An arginine, with its long stalk and positively charged tip, stands out on a helix of the addiction module toxin RelE, the target of this nanobody design. Every structure and binding effect described here comes from computation, not measurement.

Target sequence: MELESTPVFDKDVKRLDRSERKLLQELLEKIQQQPEAGKPMEHHANVFSKRTEHRRVVYQVKQQEGKILLLLYKNRDEAYEELRKMKL

Starting nanobody: QVQLVEYGGGSVQAGGYLRLSCVASGSNVSKYSMGWYRQAPGKERELVASITSYGDTDYADSVKGRFTISRDNAKNTVYLQMNSLKPEDTAVYYCAARSPARLMDEYWGQGTQVTVSS

In silico complex, binder last:
Amino acid sequence: MELESTPVFDKDVKRLDRSERKLLQELLEKIQQQPEAGKPMEHHANVFSKRTEHRRVVYQVKQQEGKILLLLYKNRDEAYEELRKMKL
Amino acid sequence: QVQLVEYGGGSVQAGGYLRLSCVASGSNVSKYSMGWYRQAPGKERELVASITSYGDTDYADSVKGRFTISRDNAKNTVYLQMNSLKPEDTAVYYCAARSPARLMDEYWGQGTQVTVSS
């Protein structure tokens, strides 16, 4: 499935150092292989998360489009707050 | 796959201005995050300004209010307008491109010298 980013995700990742970019890239590859292996997000169908040490990727699986939409990369509290604002 | 070339460097007096251009070729960079970095002699390369494909910008504290990053996707080009230049802005300025979906792939230009004399 193809990864597609969002404005929030792009902003969240643009200042990451190389070591965190590498960890996140490895996580994104795992997401592409098994999109629904992530933690399901409450109140949002087809929305999952997977974590690195301190942050998580929240993403939406768009099965009919063959796409995975990368919604954000934030710590737990910020992720829940930002997801609440989104109109999915 | 992406080649970046910087233009617009040169020498200028303090208080002056310069506009840098970064022209991309090989592939369209409209979906890339673009940035300007600088490196002065004996110092580490530092981020000056960045812009996402959605237009979200960020600046180093030392250049806020003086520098403006912009992009023109039709020309596959990113600009850095540098106003109120100071001697401490003297450095080689590099353009960089990064895909948000391929975080370890990054492309760099060869750099352009900016020299600000008092």

The arginine is target R21. Numbering runs sequentially along each chain, without an antibody scheme. Each step edits the reference, meaning the best design so far, in the nanobody's binding loops, the CDRs. The first reference has no reliably modelled position on the target.

Is the CDR3 variant L103R+M104T predicted to be a tighter or a looser binder than the reference?

Result: Looser. Two hydrophobic side chains become charged or polar. Neither design docks reliably, so contacts cannot explain the drop.

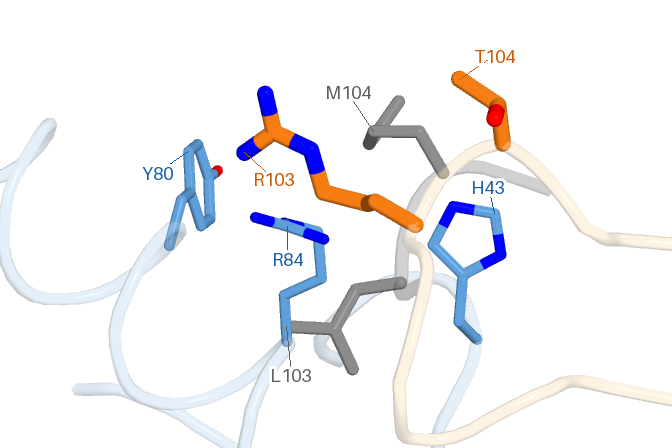
L103R+M104T near target H43, Y80 and R84, with the old binder laid onto the new pose, old side chains in gray, new ones in orange and target residues in blue. Each close-up shows one of several predicted models, with close polar atoms joined by dashes; the text follows the consensus of the predictions, so the two can differ.

Does T52D+M104Y, in CDR2 and CDR3, strengthen or weaken the modelled complex?

Result: Weakens it. The pair adds a negative charge and an aromatic ring, and the nanobody still finds no definite position.

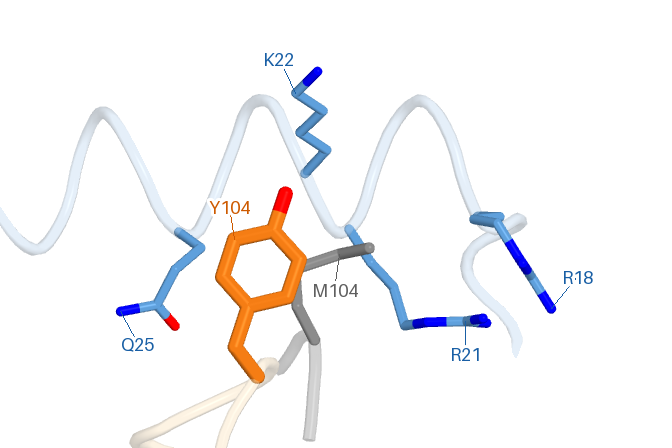
M104Y with target R18, R21, K22 and Q25.

Does E106L, in CDR3, improve complementarity with the target?

Result: No, predicted binding worsens. Leucine removes a negative charge, which may matter against a target rich in lysine and arginine, but no dependable contacts are available to confirm this.

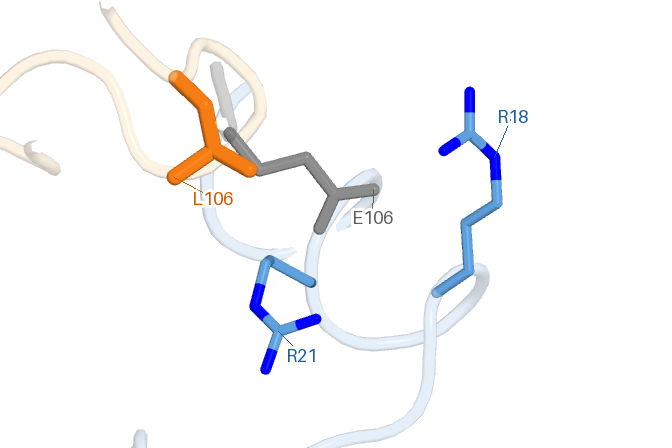
E106L with target R18 and R21.

What is your verdict on Y54M+P100H, in CDR2 and CDR3: a help, a hindrance, or neither?

Result: A predicted hindrance. An aromatic ring and a backbone-stiffening proline go together. With docking still uncertain, the cause stays open.

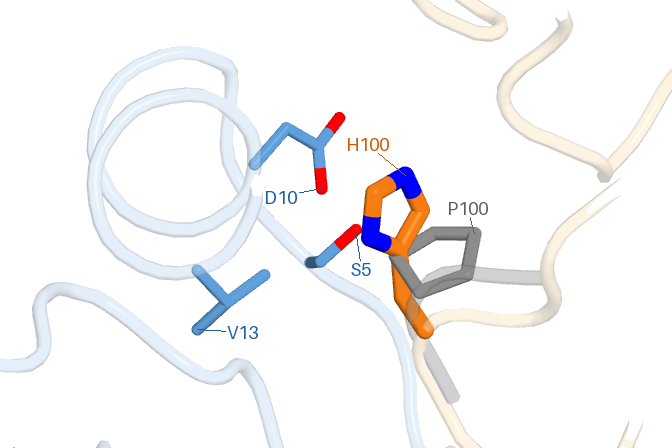
P100H with target S5, D10 and V13.

What is the expected effect of T57Q+M104N, in CDR2 and CDR3, on binding?

Result: Negative. Two polar amides bring no settled interface to interpret, and the starting design remains the reference.

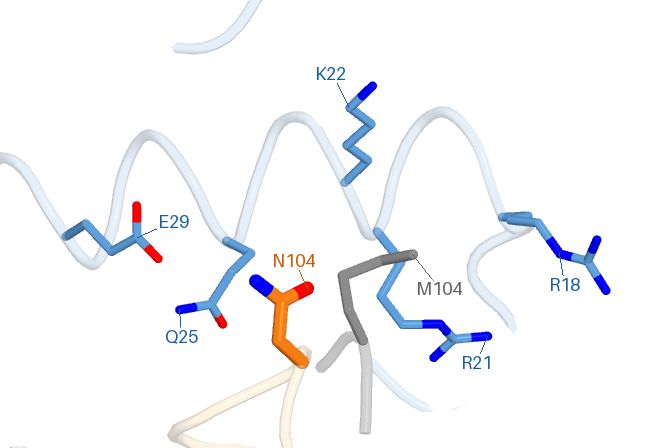
M104N with target R18, R21, K22, Q25 and E29.

Is Y59S+R98I, in CDR2 and CDR3, modelled as a tighter or a looser binder?

Result: Tighter, and it becomes the reference. The nanobody now takes a well-defined position, with a backbone hydrogen bond between its S59 and target R15, and its I98 resting against target R21. Removing an arginine may ease repulsion from this positive surface, although neither edit is tested alone.

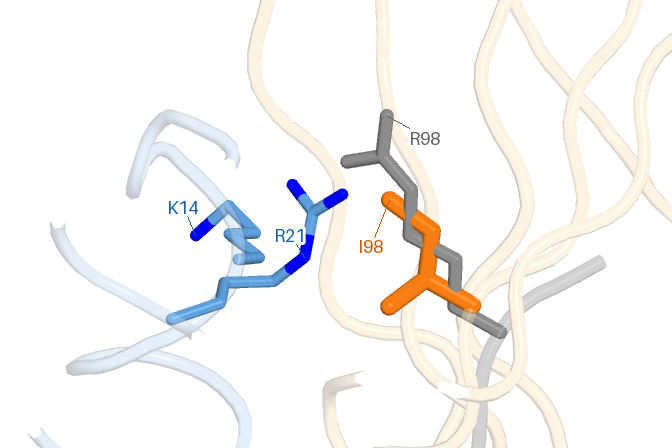
R98I with target K14 and R21.

Does D56A+M104L, in CDR2 and CDR3, strengthen or weaken the predicted complex?

Result: Weakens it greatly. In the reference, binder D56 lies against target K11, and binder M104 against target R18, R21, K22 and Q25. The variant has no reliable docking, and this step cannot divide the blame between the lost acid and the changed hydrophobic shape.

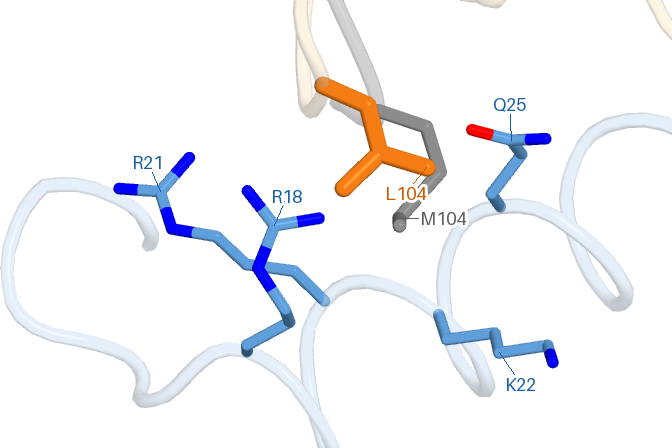
M104L with target R18, R21, K22 and Q25.

Does Y54F+R102S, in CDR2 and CDR3, improve complementarity?

Result: No, modelled binding is much worse. Binder Y54 hydrogen-bonds to the backbone of target S5 and leans on T6, P7 and D10, whereas binder R102 only grazes target Q25. The variant no longer settles into place. Phenylalanine's missing hydroxyl is a likely cause, though the edits come together.

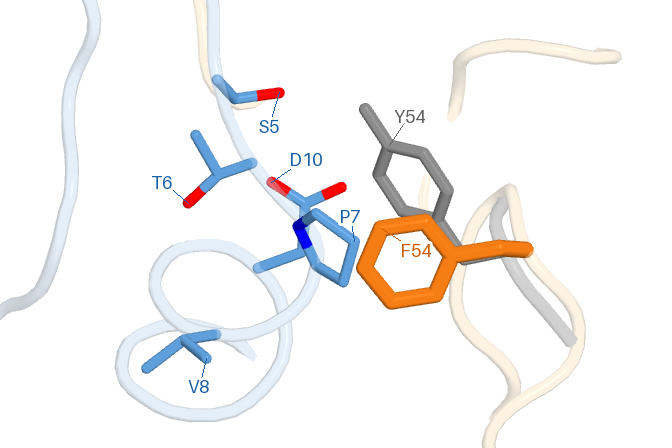
Y54F laid onto the earlier design's pose, with target S5, T6, P7, V8 and D10.

Is D56Y+L103Y, in CDR2 and CDR3, a help, a hindrance, or neither?

Result: A large hindrance, by prediction. Binder L103 sits against target R21 and L24, with backbone hydrogen bonds to R21 and Q25. With tyrosine both here and beside target K11, the docking becomes uncertain. Either ring may be too bulky.

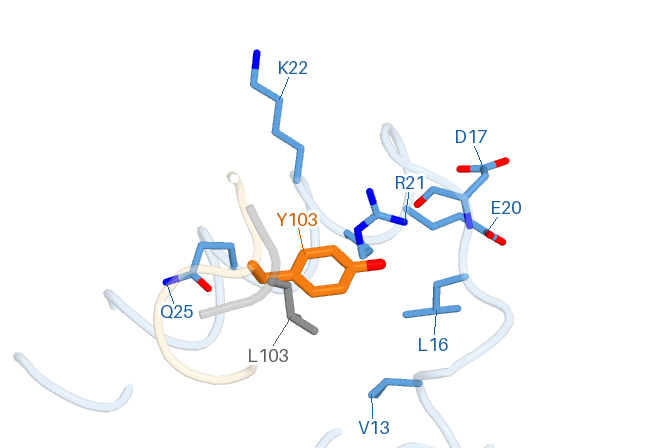
L103Y laid onto the earlier design's pose, with target V13, R21, K22 and Q25 among the residues drawn.

What is the computed effect of Y54Q+L103A, in CDR2 and CDR3, on binding?

Result: Strongly negative. Glutamine gives up the ring beside target P7, and alanine removes most of the side chain that meets target R21 and L24. No clear interface survives, plausibly because both patches lose packing at once.

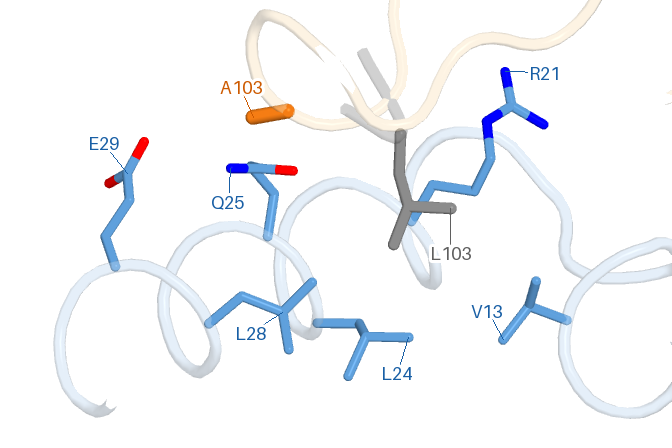
L103A laid onto the earlier design's pose, with target V13, R21, L24, Q25, L28 and E29.

Is Y54G+E106R, in CDR2 and CDR3, expected to bind more tightly or more loosely?

Result: Far more loosely. Binder E106 forms salt bridges with target R18 and R21, so arginine here would swap attraction for repulsion, while glycine removes the Y54 side chain entirely. Either could explain why the variant has no dependable placement.

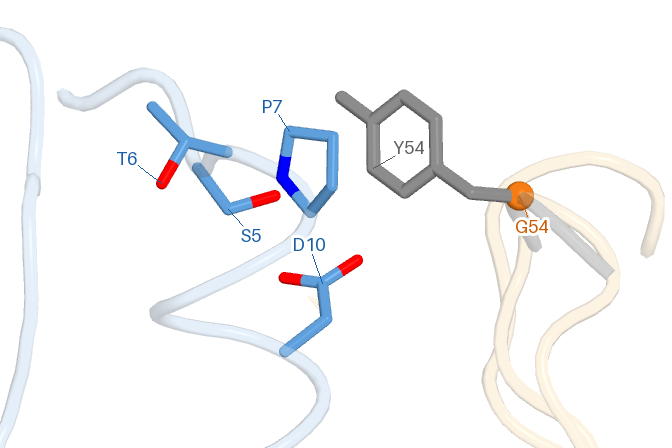
Y54G laid onto the earlier design's pose, with target S5, T6, P7 and D10.

Does E106D, in CDR3, strengthen or weaken the modelled complex?

Result: Weakens it sharply. Aspartate keeps the charge that pairs with target R18 and R21 but is one carbon shorter, and the defined binding position is lost. Together with the leucine and arginine variants, this suggests that the position needs both negative charge and reach.

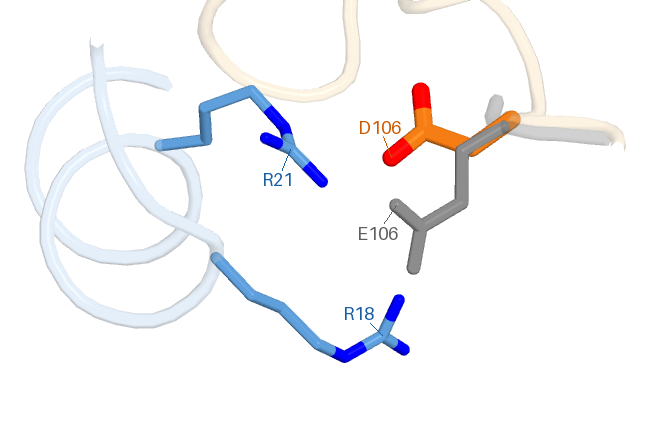
E106D laid onto the earlier design's pose, with target R18 and R21.

Does M104L alone, in CDR3, improve complementarity?

Result: No, predicted binding is about unchanged, and the reference stays. Leucine keeps methionine's contacts with target R21, K22 and Q25 but lets go of R18. Either hydrophobic side chain seems to suit the carbon stalks of these residues. The failure of D56A+M104L therefore points to D56A, or to the combination.

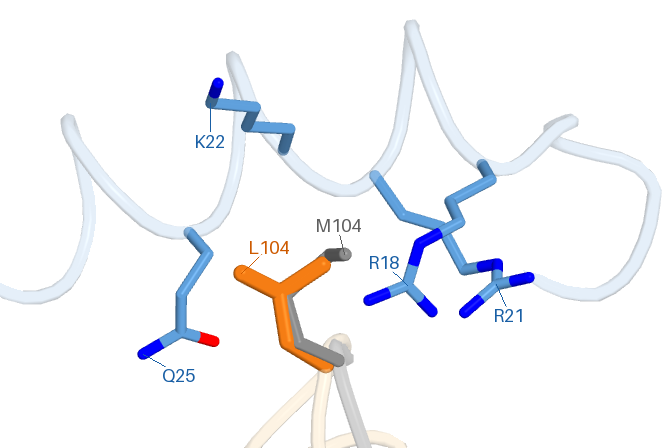
M104L with target R18, R21, K22 and Q25.

What is your verdict on R102N+L103I, both in CDR3: help, hindrance, or neither?

Result: A predicted help, and the new reference. Binder N102 skims target Q25 just as arginine did. Binder I103 keeps the backbone hydrogen bonds and the packing with target R21 and L24, and extends that packing to V13, Q25 and L28. Its branched shape may fit this largely hydrophobic patch better, although removing the arginine's charge could also contribute.

The whole nanobody shifts too. Its K31 gains a salt bridge with target E2, and its S33 a hydrogen bond to target S5, while its T52 leaves target D10 and its Y54 leaves target T6 and P7.

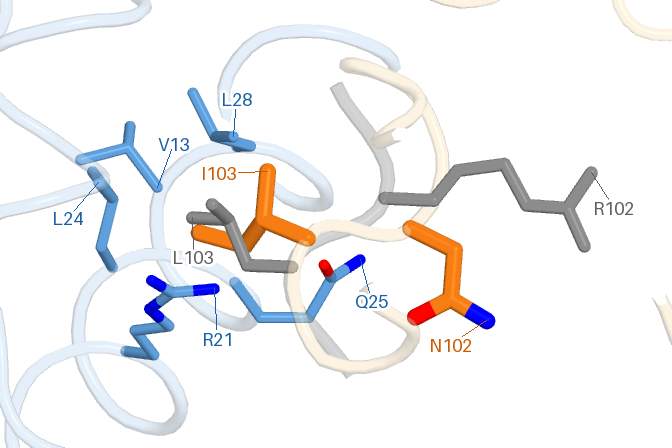
R102N+L103I with target V13, R21, L24, Q25 and L28.

What effect is S33N+T57V, in CDR1 and CDR2, expected to have on binding?

Result: Strongly negative. Binder S33 hydrogen-bonds to target S5 and D10, whereas asparagine bonds only to the D10 backbone. At binder position 57, a glancing contact moves from target P7 to K14. The nanobody slides, gaining contacts at target T6 and D10 but losing its K31 bridge to target E2 and its L47 contact with target K11. The larger asparagine may force this move, though it is not tested alone.

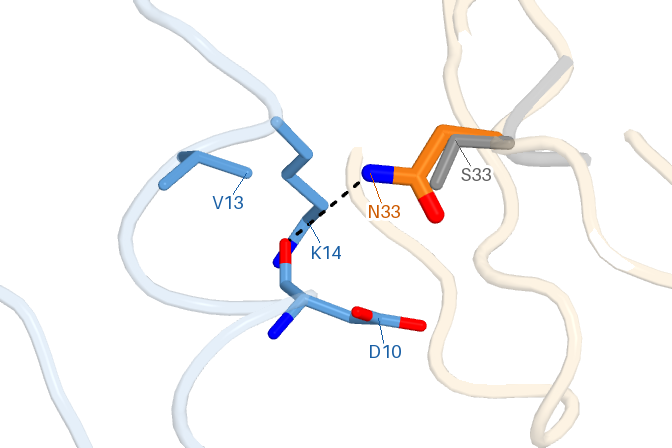
S33N with target D10, V13 and K14, the old binder laid onto the new pose.

Is D56A, in CDR2, predicted to be a tighter or a looser binder?

Result: Much tighter, and it is carried forward. Both aspartate and alanine touch target P7, and binder Y54 gains packing against target S5. A methyl group probably suits the nonpolar proline ring better than a charge does. The same edit belonged to an unfavorable pair earlier, when D56 faced target K11, so its value appears to depend on how the nanobody sits.

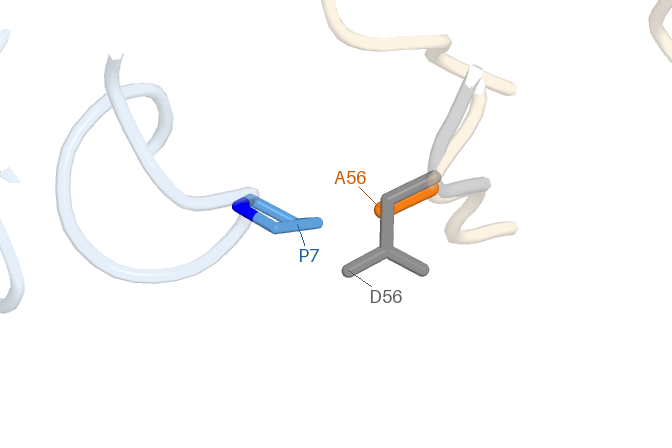
D56A with target P7.

Does P100A, in CDR3, strengthen or weaken the computed complex?

Result: Weakens it greatly. Proline lies along target L3, E4 and S5, while alanine reaches only L3 and E4. Binder Y37 and E106 also lose their packing against target K14. Proline probably both covers the strand and holds CDR3 in shape.

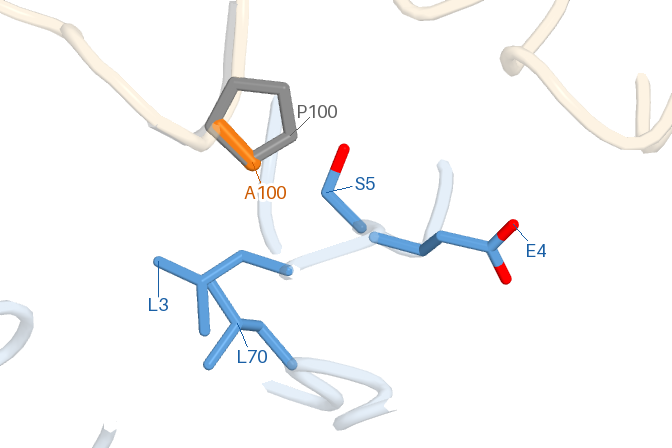
P100A with target L3, E4, S5 and L70.

Does Y54F+N102L, in CDR2 and CDR3, improve complementarity?

Result: No, predicted binding falls steeply. Binder Y54 now rests on target E4, S5 and L69 and still bonds to the S5 backbone, while binder N102 merely brushes target Q25. The variant cannot be placed reliably. Every replacement of Y54 accompanies a decline, which suggests that its hydroxyl matters, but each comes with a second edit.

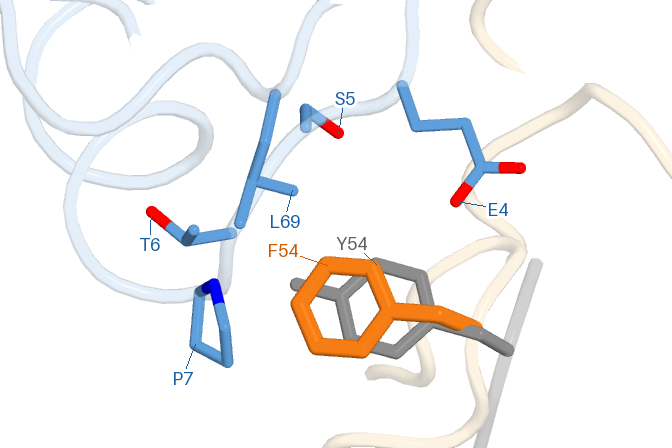
Y54F with target E4, S5, T6, P7 and L69.

Is S59Y+M104L, in CDR2 and CDR3, a help, a hindrance, or neither?

Result: Neither, really, in the prediction, so the reference stays. Neither serine nor tyrosine at binder position 59 keeps a lasting hold on the target. Leucine preserves methionine's packing with target R18, R21, K22 and Q25 and adds a backbone hydrogen bond to R18, without an evident gain. That tyrosine can return hints that R98I drove the earlier improvement, although the interface has since moved.

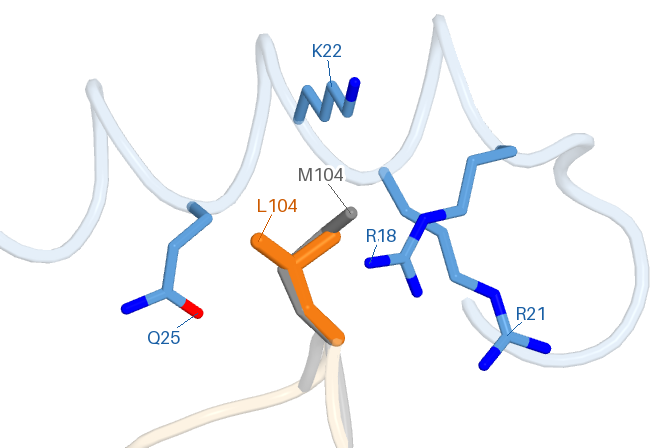
M104L with target R18, R21, K22 and Q25.

The best design overall carries D56A+Y59S+R98I+R102N+L103I. It is predicted to bind far better than the start, with a confidently modelled interface.

Final nanobody: QVQLVEYGGGSVQAGGYLRLSCVASGSNVSKYSMGWYRQAPGKERELVASITSYGATDSADSVKGRFTISRDNAKNTVYLQMNSLKPEDTAVYYCAAISPANIMDEYWGQGTQVTVSS

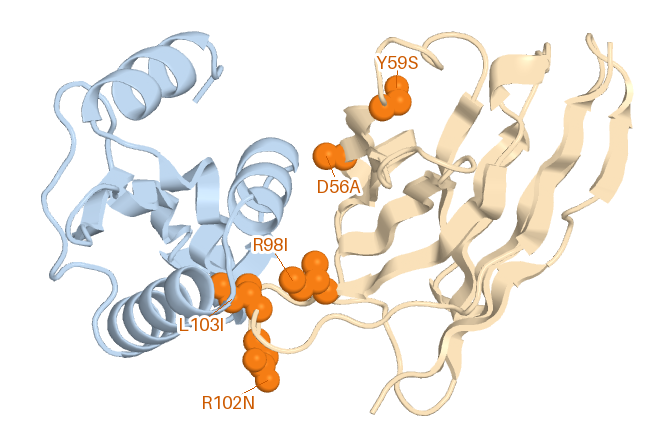
The final complex, with the target in pale blue, the binder in pale orange and side chains that differ from the start as orange spheres.

Along the target helix bearing R21, the predictions favor isoleucine at binder position 103, reaching toward target V13, L24 and L28, and methionine or leucine at 104. They favor glutamate at 106, which ends up bridging to target K14 and R21. Near the target's first strand, they favor binder P100 against L3 to S5, binder Y54 bonded to the S5 backbone, binder A56 against P7, and a small hydrogen-bonding serine at 33. Binder K31 and D58 add salt bridges to target E2 and K11, and framework Y37 and L47 meet target K14 and K11, though none of these is tested by an edit.

The predictions argue against shortening or neutralizing binder E106, replacing P100, or leaving an acid against target P7. Less certainly, because the evidence comes from paired edits, they also disfavor replacing Y54, enlarging S33, and putting a tiny, aromatic or charged side chain at 103.